Scientist: What surface does this nanobody cover on its target, a bacterial nucleotidyltransferase domain-containing protein?

The target sequence is: MGESSTSPTIVSRWLQSLPALLRRRHVSAAYLFGSWARGDADALSDVDLIVVAPSTRPFVDRFRDYPELLRSPVGIDLLIYTPEEFSRERRRNRFVRHAVREARRLV

The starting nanobody is: QVQLVESGGGLVQAGGSLRLSCAASGSIRHINPEGWYRQAPGKQRELVAAIVSRRIIKYADSVKGRFTLSRDNAKNTVYLQMNSLKPEDTAVYYCNVVTLDEYWGQGTQVTVSS

Predicted structure:
């Protein structure tokens, strides 16, 4: 079997591990969106992820609580909102609304 | 391993402009977040501007409308265009890039004279 399919398999296996990983972090919700959710990603496509969780950090620093997400085998576009912020962004932000509509919910 | 090359700092009169560059070298994946922080003498380091996602850039309130963060993906370079500079913008500016690890530049001095 060609090892060229191993890169997409590596990413797919990592994606399959995300729900358990995120539940261990007690997130309120998590949404995979973008090309991996649509099924049109290639092996180099970034993973697009929205996480909803309580946080006391400024928005730009919240990734620091999720070091295991930085171990993604491909790039990751990570947005971490508090529940209150997420409710607001769904109302105000067209990108967030569209992302959630196409998303595969992981948690 | 990522190396960061910062450039563009210096001395400028109030009202002037500077453009900071941060070029990342080495094998890097998607960078998120990436941007600029600054630290003035006697103050804590503070966010200036960061790309948090491909579509979301956050700015400190003190720089909104004056500073613009942008990225050249082909060059793996982040730019901070600083217009209408004020003496209170005087600080050491640090590039910050996150991949597998977090990387910081060595800092570039920006001095705005009145």
């Amino acid at each position: 079997m060609g090892e060229s399919s191993t890169s997409p398999t590596i990413v797919s296996r990592w994606l399959q591990s995300l729900p358990a990983l995120l539940r261990r972090r007690h997130v309120s919700a998590a949404y995979l969106f973008g090309s991996w959710a649509r099924g049109d990603a290639d092996a180099l496509s970034d993973v697009d992820l929205i996480v909803v969780a309580p946080s006391t950090r400024p928005f730009v620093d919240r990734f620091r609580d999720y070091p295991e997400l930085l171990r993604s085998p491909v790039g990751i576009d990570l947005l971490i909102y508090t529940p209150e912020e997420f409710s607001r962004e769904r109302r105000r932000n067209r990108f967030v609304r569209h992302a959630v509509r196409e998303a595969r919910r992981l948690v | 391993q990522v190396q960061l090359v910062e450039s563009g700092g210096g001395l400028v009169q109030a009202g002037g402009s500077l453009r900071l560059s941060c070029a990342a070298s080495g094998s890097i994946r998607h960078i998120n977040p990436e941007g600029w922080y600054r630290q003035a003498p006697g103050k804590q380091r503070e966010l200036v501007a960061a790309i948090v996602s491909r579509r979301i850039i956050k700015y400190a309130d003190s720089v909104k409308g004056r500073f613009t963060l942008s990225r050249d993906n082909a060059k793996n370079t982040v730019y901070l265009q600083m217009n209408s500079l004020k003496p209170e913008d005087t600080a050491v500016y640090y590039c910050n890039v996150v991949t597998l690890d977090e990387y910081w530049g060595q800092g570039t001095q920006v001095t705005v004279s009145s």

Colleague: It covers a patch of helices, strands and loops bearing both hydrophobic and charged side chains. All structures and outcomes here are computed predictions, not assay results. Numbering runs sequentially along each chain, without an antibody scheme.

Scientist: Is the mutant with Asn96 to Asp, in the binder's CDR3, going to bind worse?

Colleague: Yes, far worse by prediction. Asn96 only grazes target Arg64, and the mutant has no reliably modelled pose, so the contacts leave the loss unexplained.

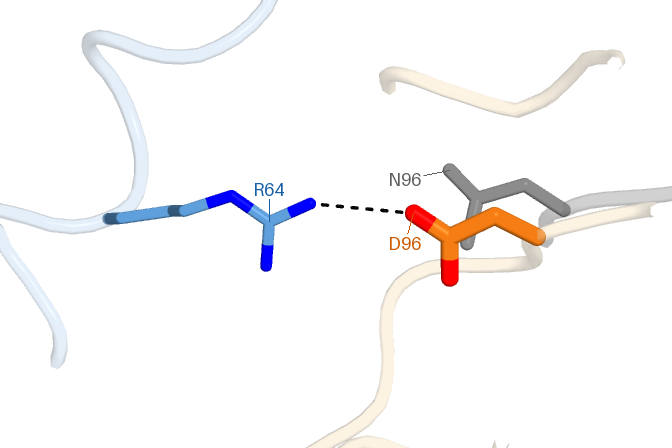
Asn96 to Asp beside target Arg64, with the old side chain gray, the new one orange and the target blue. Only one of the repeated predictions is pictured each time, with dashes for its possible hydrogen bonds; the description keeps to bonds found in a majority of the models.

Scientist: Is the effect on affinity of Arg29 to Thr, Asn96 to Asp and Val98 to Met positive, negative, or null?

Colleague: Strongly negative, as computed. Arg29 in CDR1 hydrogen-bonds to the backbone of target Leu70 and Ser72, and Val98 rests against target Phe63 and Leu70. The mutant cannot be confidently placed, and Asp96 alone may account for that.

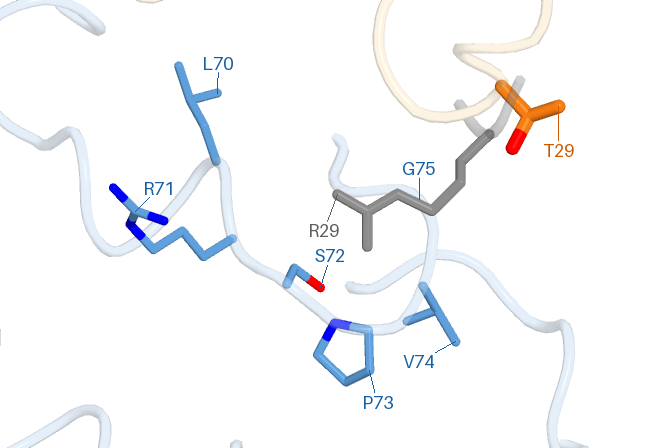
Arg29 to Thr beside target Leu70 through Gly75.

Scientist: Do Val52 to Asp, Ser53 to Gly and Val98 to Ala make the binder stickier?

Colleague: No, it is predicted to be far less sticky, with no dependable pose. Val52 in CDR2 lies against target Phe59 and Val60, where burying a charge is probably costly, though the other mutations may contribute.

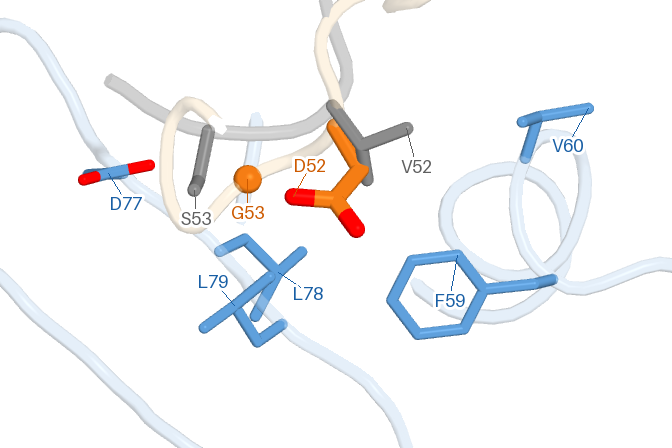
Ser53 to Gly and Val52 to Asp, overlaid on the earlier pose near target Phe59, Val60 and Leu79.

Scientist: Will Ser53 to Gly with Arg55 to Gly bind worse?

Colleague: No, about equally in the model. Their respective contacts with target Leu79 and Phe95 fade, and binder Arg54 loses its backbone hydrogen bond to target Asp77. These seem dispensable here, and the starting sequence remains the working design.

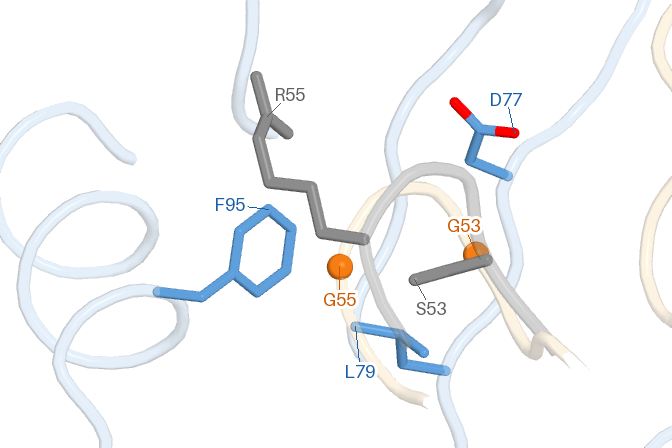
Ser53 to Gly and Arg55 to Gly near target Asp77, Leu79 and Phe95.

Scientist: What is the effect of Arg54 to Leu on affinity?

Colleague: The predicted effect is negative. Arg54 forms salt bridges with target Asp46, Asp48 and Asp77, while leucine merely brushes Asp77. That acidic cluster apparently favors a positive partner.

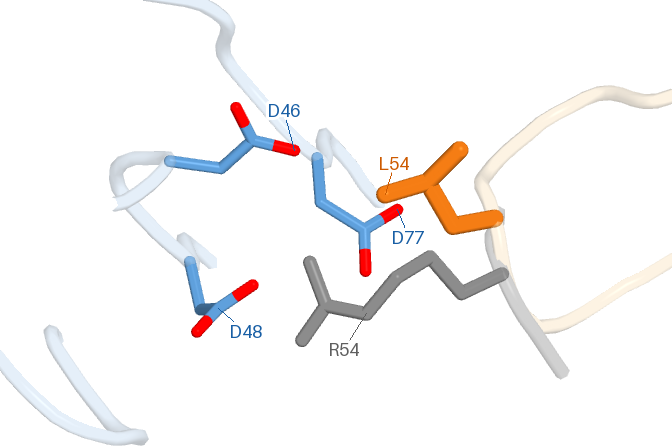
Arg54 to Leu near target Asp46, Asp48 and Asp77.

Scientist: Does Ser53 to Lys with Thr99 to Tyr make it stickier?

Colleague: No, far less sticky by prediction. Ser53 sits against target Leu79, and Thr99 hardly reaches target Leu70. The larger replacements may not fit, but without a trustworthy pose that is conjecture.

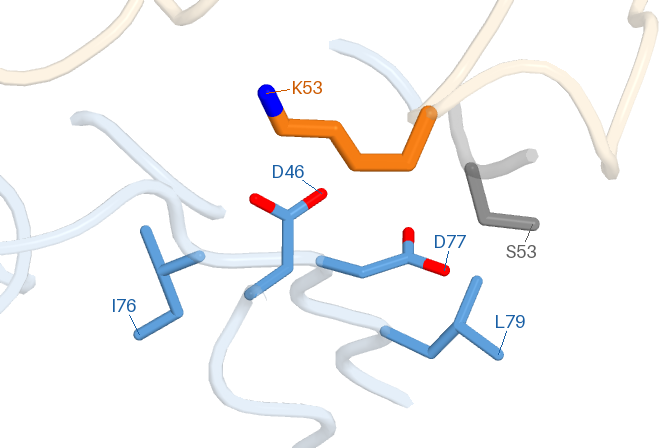
Ser53 to Lys, overlaid on the earlier pose near target Asp46, Ile76, Asp77 and Leu79.

Scientist: Is Pro33 to Ile with Glu102 to Asp going to bind worse?

Colleague: No, it is predicted to bind better, and becomes the working design. Ile33 keeps proline's contact with target Phe63 and adds Val60, while Asp102 preserves the salt bridge to target Arg64. Binder Ser53 gains a hydrogen bond to the target's Leu78 backbone, and binder Ile56 reaches target Phe95. These gains may outweigh lost polar contacts with target Asp48, Asp61 and Asp77, but neither mutation can take sole credit.

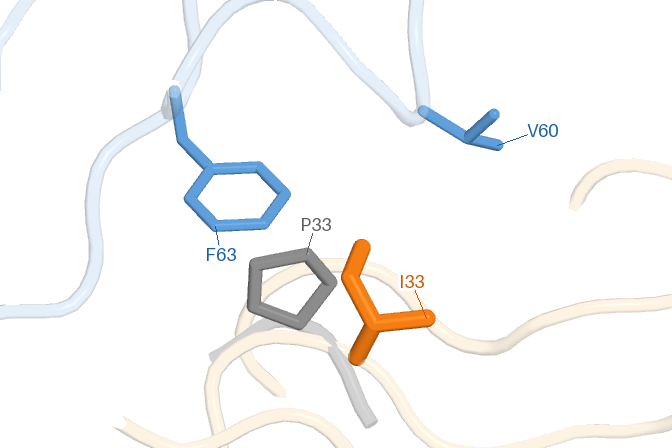
Pro33 to Ile beside target Val60 and Phe63.

Scientist: Is Asn32 to Gln positive, negative, or null for affinity?

Colleague: Positive, as modelled, and it is carried forward. In the working design, Asn32 only skims target Leu70 and Ile76. Glutamine's extra methylene seems to supply the reach to press against target Phe63 and Leu70 and hydrogen-bond to the Ile76 backbone.

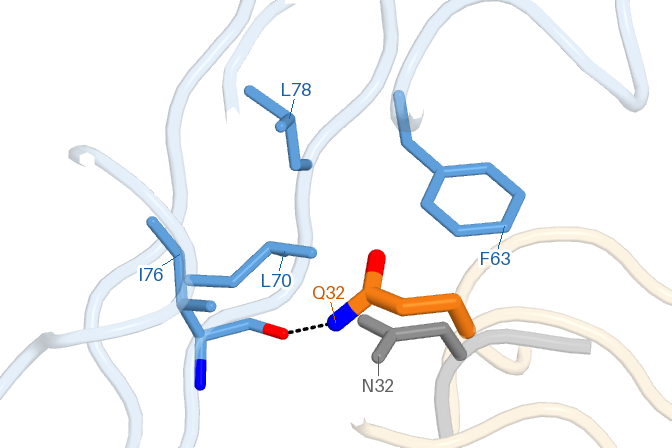
Asn32 to Gln among target Phe63, Leu70, Ile76 and Leu78.

Scientist: Do Ile33 to Val, Arg54 to His and Lys58 to Phe make it stickier?

Colleague: No, the prediction is less sticky. Val33 loses target Val60, Phe58 loses target Phe59, and the mostly neutral His54 gives up salt bridges to target Asp46 and Asp77. The charge loss echoes Arg54 to Leu, though reduced packing could also matter.

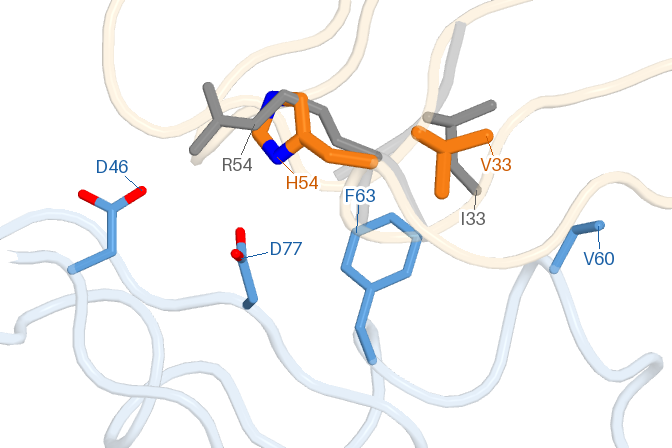
Ile33 to Val and Arg54 to His with target Asp46, Val60, Phe63 and Asp77.

Scientist: Will Ile56 to Phe with Leu100 to Pro bind worse?

Colleague: Yes, far worse in the model. Phe56 still meets target Phe59, Leu79 and Phe95, but Pro100 largely loses target Leu70, and hydrogen bonds to the target strand rearrange. Proline might distort CDR3, as the contacts alone hardly explain so large a drop.

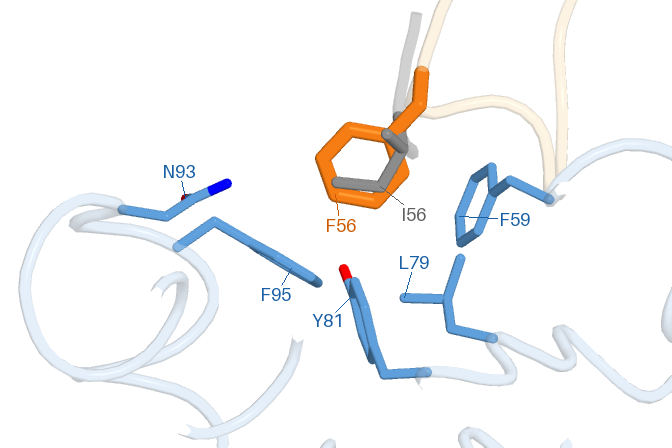
Ile56 to Phe among target Phe59, Leu79, Tyr81 and Phe95.

Scientist: How do Ile33 to Arg, Arg55 to Lys and Val98 to Thr affect affinity?

Colleague: Positively, by prediction, so all three join the working design. Arg33 retains the packing against target Val60 and Phe63, adding a hydrogen bond to the Val60 backbone and a salt bridge to Asp61, despite target Arg64 nearby. Lys55 keeps the bridges that Arg55 by now makes to target Asp48 and Asp77, and adds packing against target Phe33 and Asp77. Thr98 still touches target Phe63. The added contacts plausibly help, but their shares are unknown.

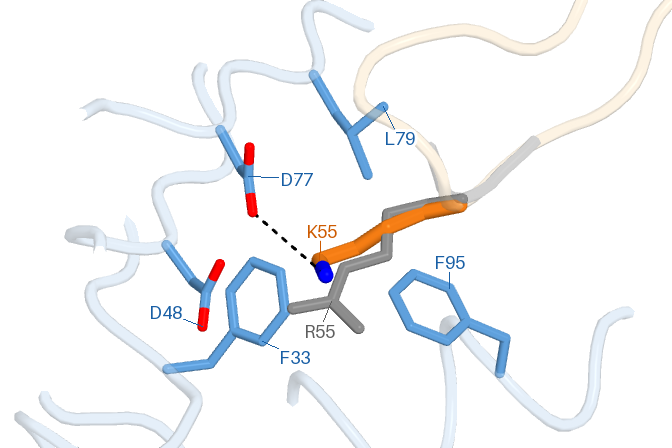
Arg55 to Lys among target Phe33, Asp48, Asp77, Leu79 and Phe95.

Scientist: Does Arg33 to Lys with Thr99 to Val make it stickier?

Colleague: No, about equally sticky as computed, so neither is kept. Lys33 loses the backbone hydrogen bond but retains the packing and the bridge to target Asp61, suggesting that either long, positive side chain serves. Val99 gives up only a faint contact with target Phe63.

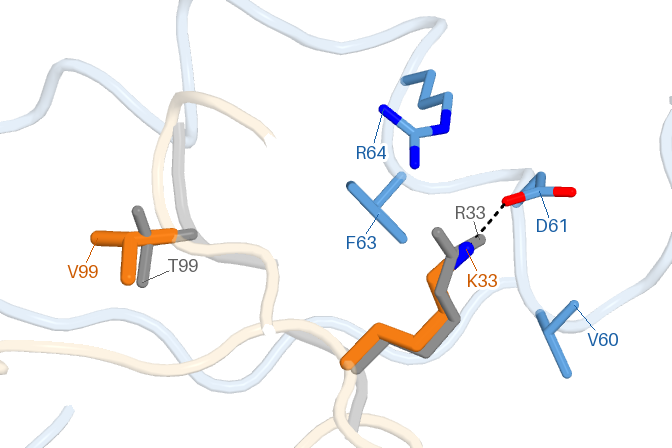
Arg33 to Lys and Thr99 to Val near target Val60, Asp61, Phe63 and Arg64.

Scientist: Is Arg29 to Leu with Thr98 to Ile going to bind worse?

Colleague: Yes, weaker binding is predicted. Leu29 loses only a glancing contact with target Gly2, and Ile98 meets target Phe63 as threonine does, so the contacts offer no clear reason.

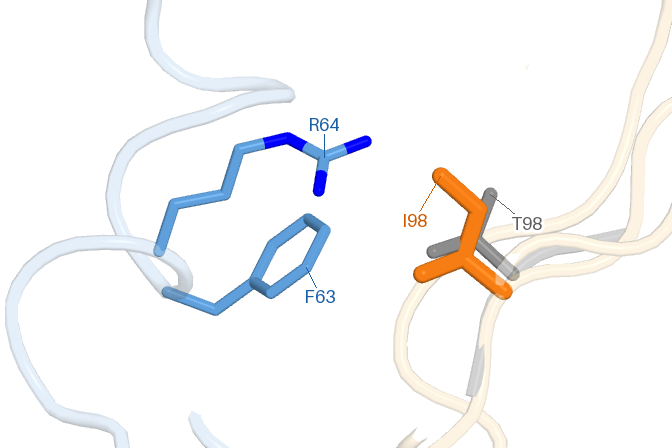
Thr98 to Ile beside target Phe63 and Arg64.

Scientist: Is the effect of Val52 to Ile positive, negative, or null?

Colleague: Essentially null in the model, so valine stays. Both nestle against target Phe59, Val60 and Leu79, and the extra carbon seems tolerated without adding anything.

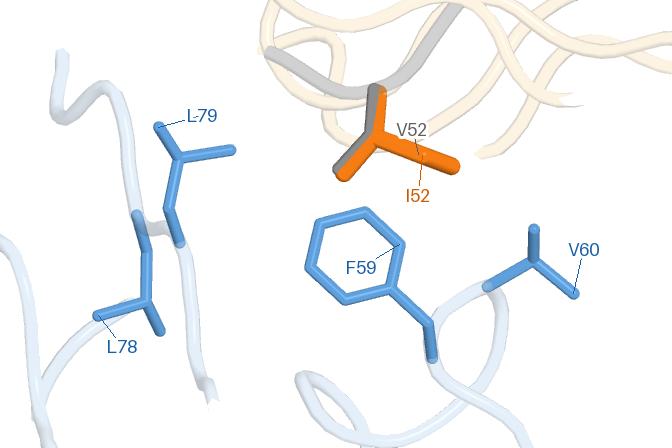
Val52 to Ile among target Phe59, Val60, Leu78 and Leu79.

Scientist: Do Gln32 to Ile, Ser53 to Val and Ile56 to Thr make it stickier?

Colleague: No, it is expected to be less sticky. Ile32 and Val53 lose hydrogen bonds to the target backbone at Ile76 and Leu78, although binder His30 picks up the former. The smaller, polar Thr56 loses target Leu79 and Phe95, and binder Val52 also leaves Leu79. A looser CDR2 may be responsible.

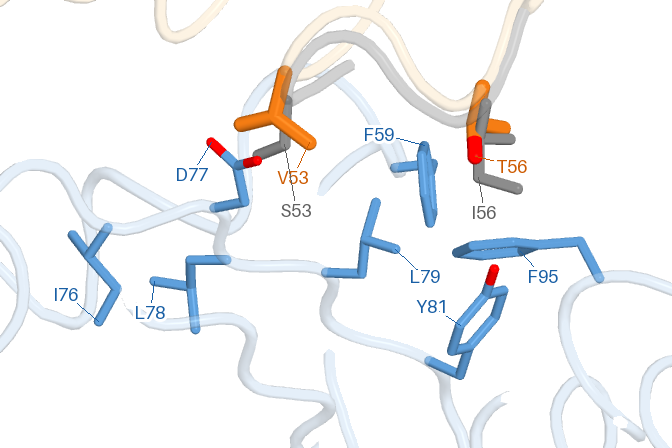
Ile56 to Thr and Ser53 to Val near target Phe59, Asp77, Leu78, Leu79 and Phe95.

Scientist: Will Ile31 to Thr with Gln32 to Leu bind worse?

Colleague: No, better by prediction, and both are kept. Ile31 scarcely reaches target Asp77, and Thr31 makes no lasting contact. Leu32 stays against target Phe63 and Leu70, while binder His30 takes over the hydrogen bond to the target's Ile76 backbone. Leucine may suit those hydrophobic neighbors better, though its effect cannot be separated from that of Thr31.

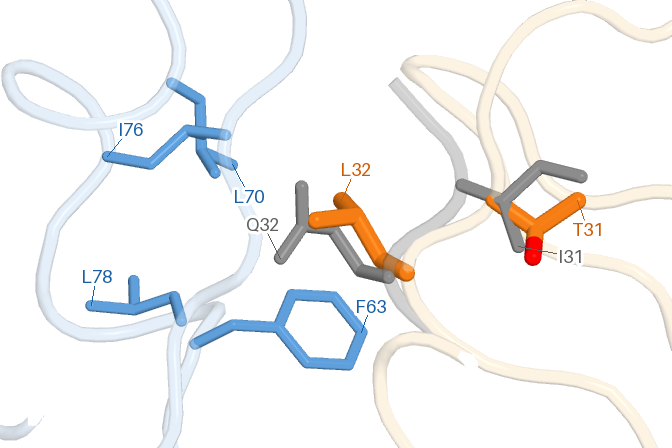
Gln32 to Leu and Ile31 to Thr near target Phe63, Leu70, Ile76 and Leu78.

Scientist: Which design is best overall?

Colleague: That last mutant, predicted to bind far better than the start. It carries Thr31, Leu32, Arg33, Lys55, Thr98 and Asp102.

Its sequence is: QVQLVESGGGLVQAGGSLRLSCAASGSIRHTLREGWYRQAPGKQRELVAAIVSRKIIKYADSVKGRFTLSRDNAKNTVYLQMNSLKPEDTAVYYCNVTTLDDYWGQGTQVTVSS

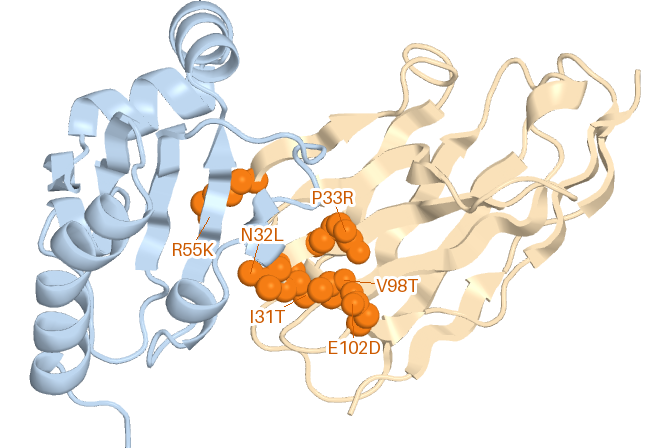
The final complex, with the target pale blue, the binder pale orange and side chains that differ from the start as orange spheres.

Scientist: So what does this target want from a binder?

Colleague: The predictions favor hydrophobic packing flanked by complementary charges. Binder Leu32 covers target Phe63 and Leu70, while aliphatic side chains at binder positions 52 and 56 cover target Phe59, Val60, Leu79 and Phe95. Binder His30 and Ser53 hydrogen-bond to the target strand's backbone.

A long, positive residue at binder position 33 pairs with target Asp61, another at 55 with target Asp48 and Asp77, and an acid at 102 with target Arg64.

The predictions disfavor aspartate at binder position 96 and removing the charge at 54, although Arg54 is not among the final design's main contacts. From combined mutations only, they also caution against an acid at 52, lysine at 53, threonine at 56 and proline at 100.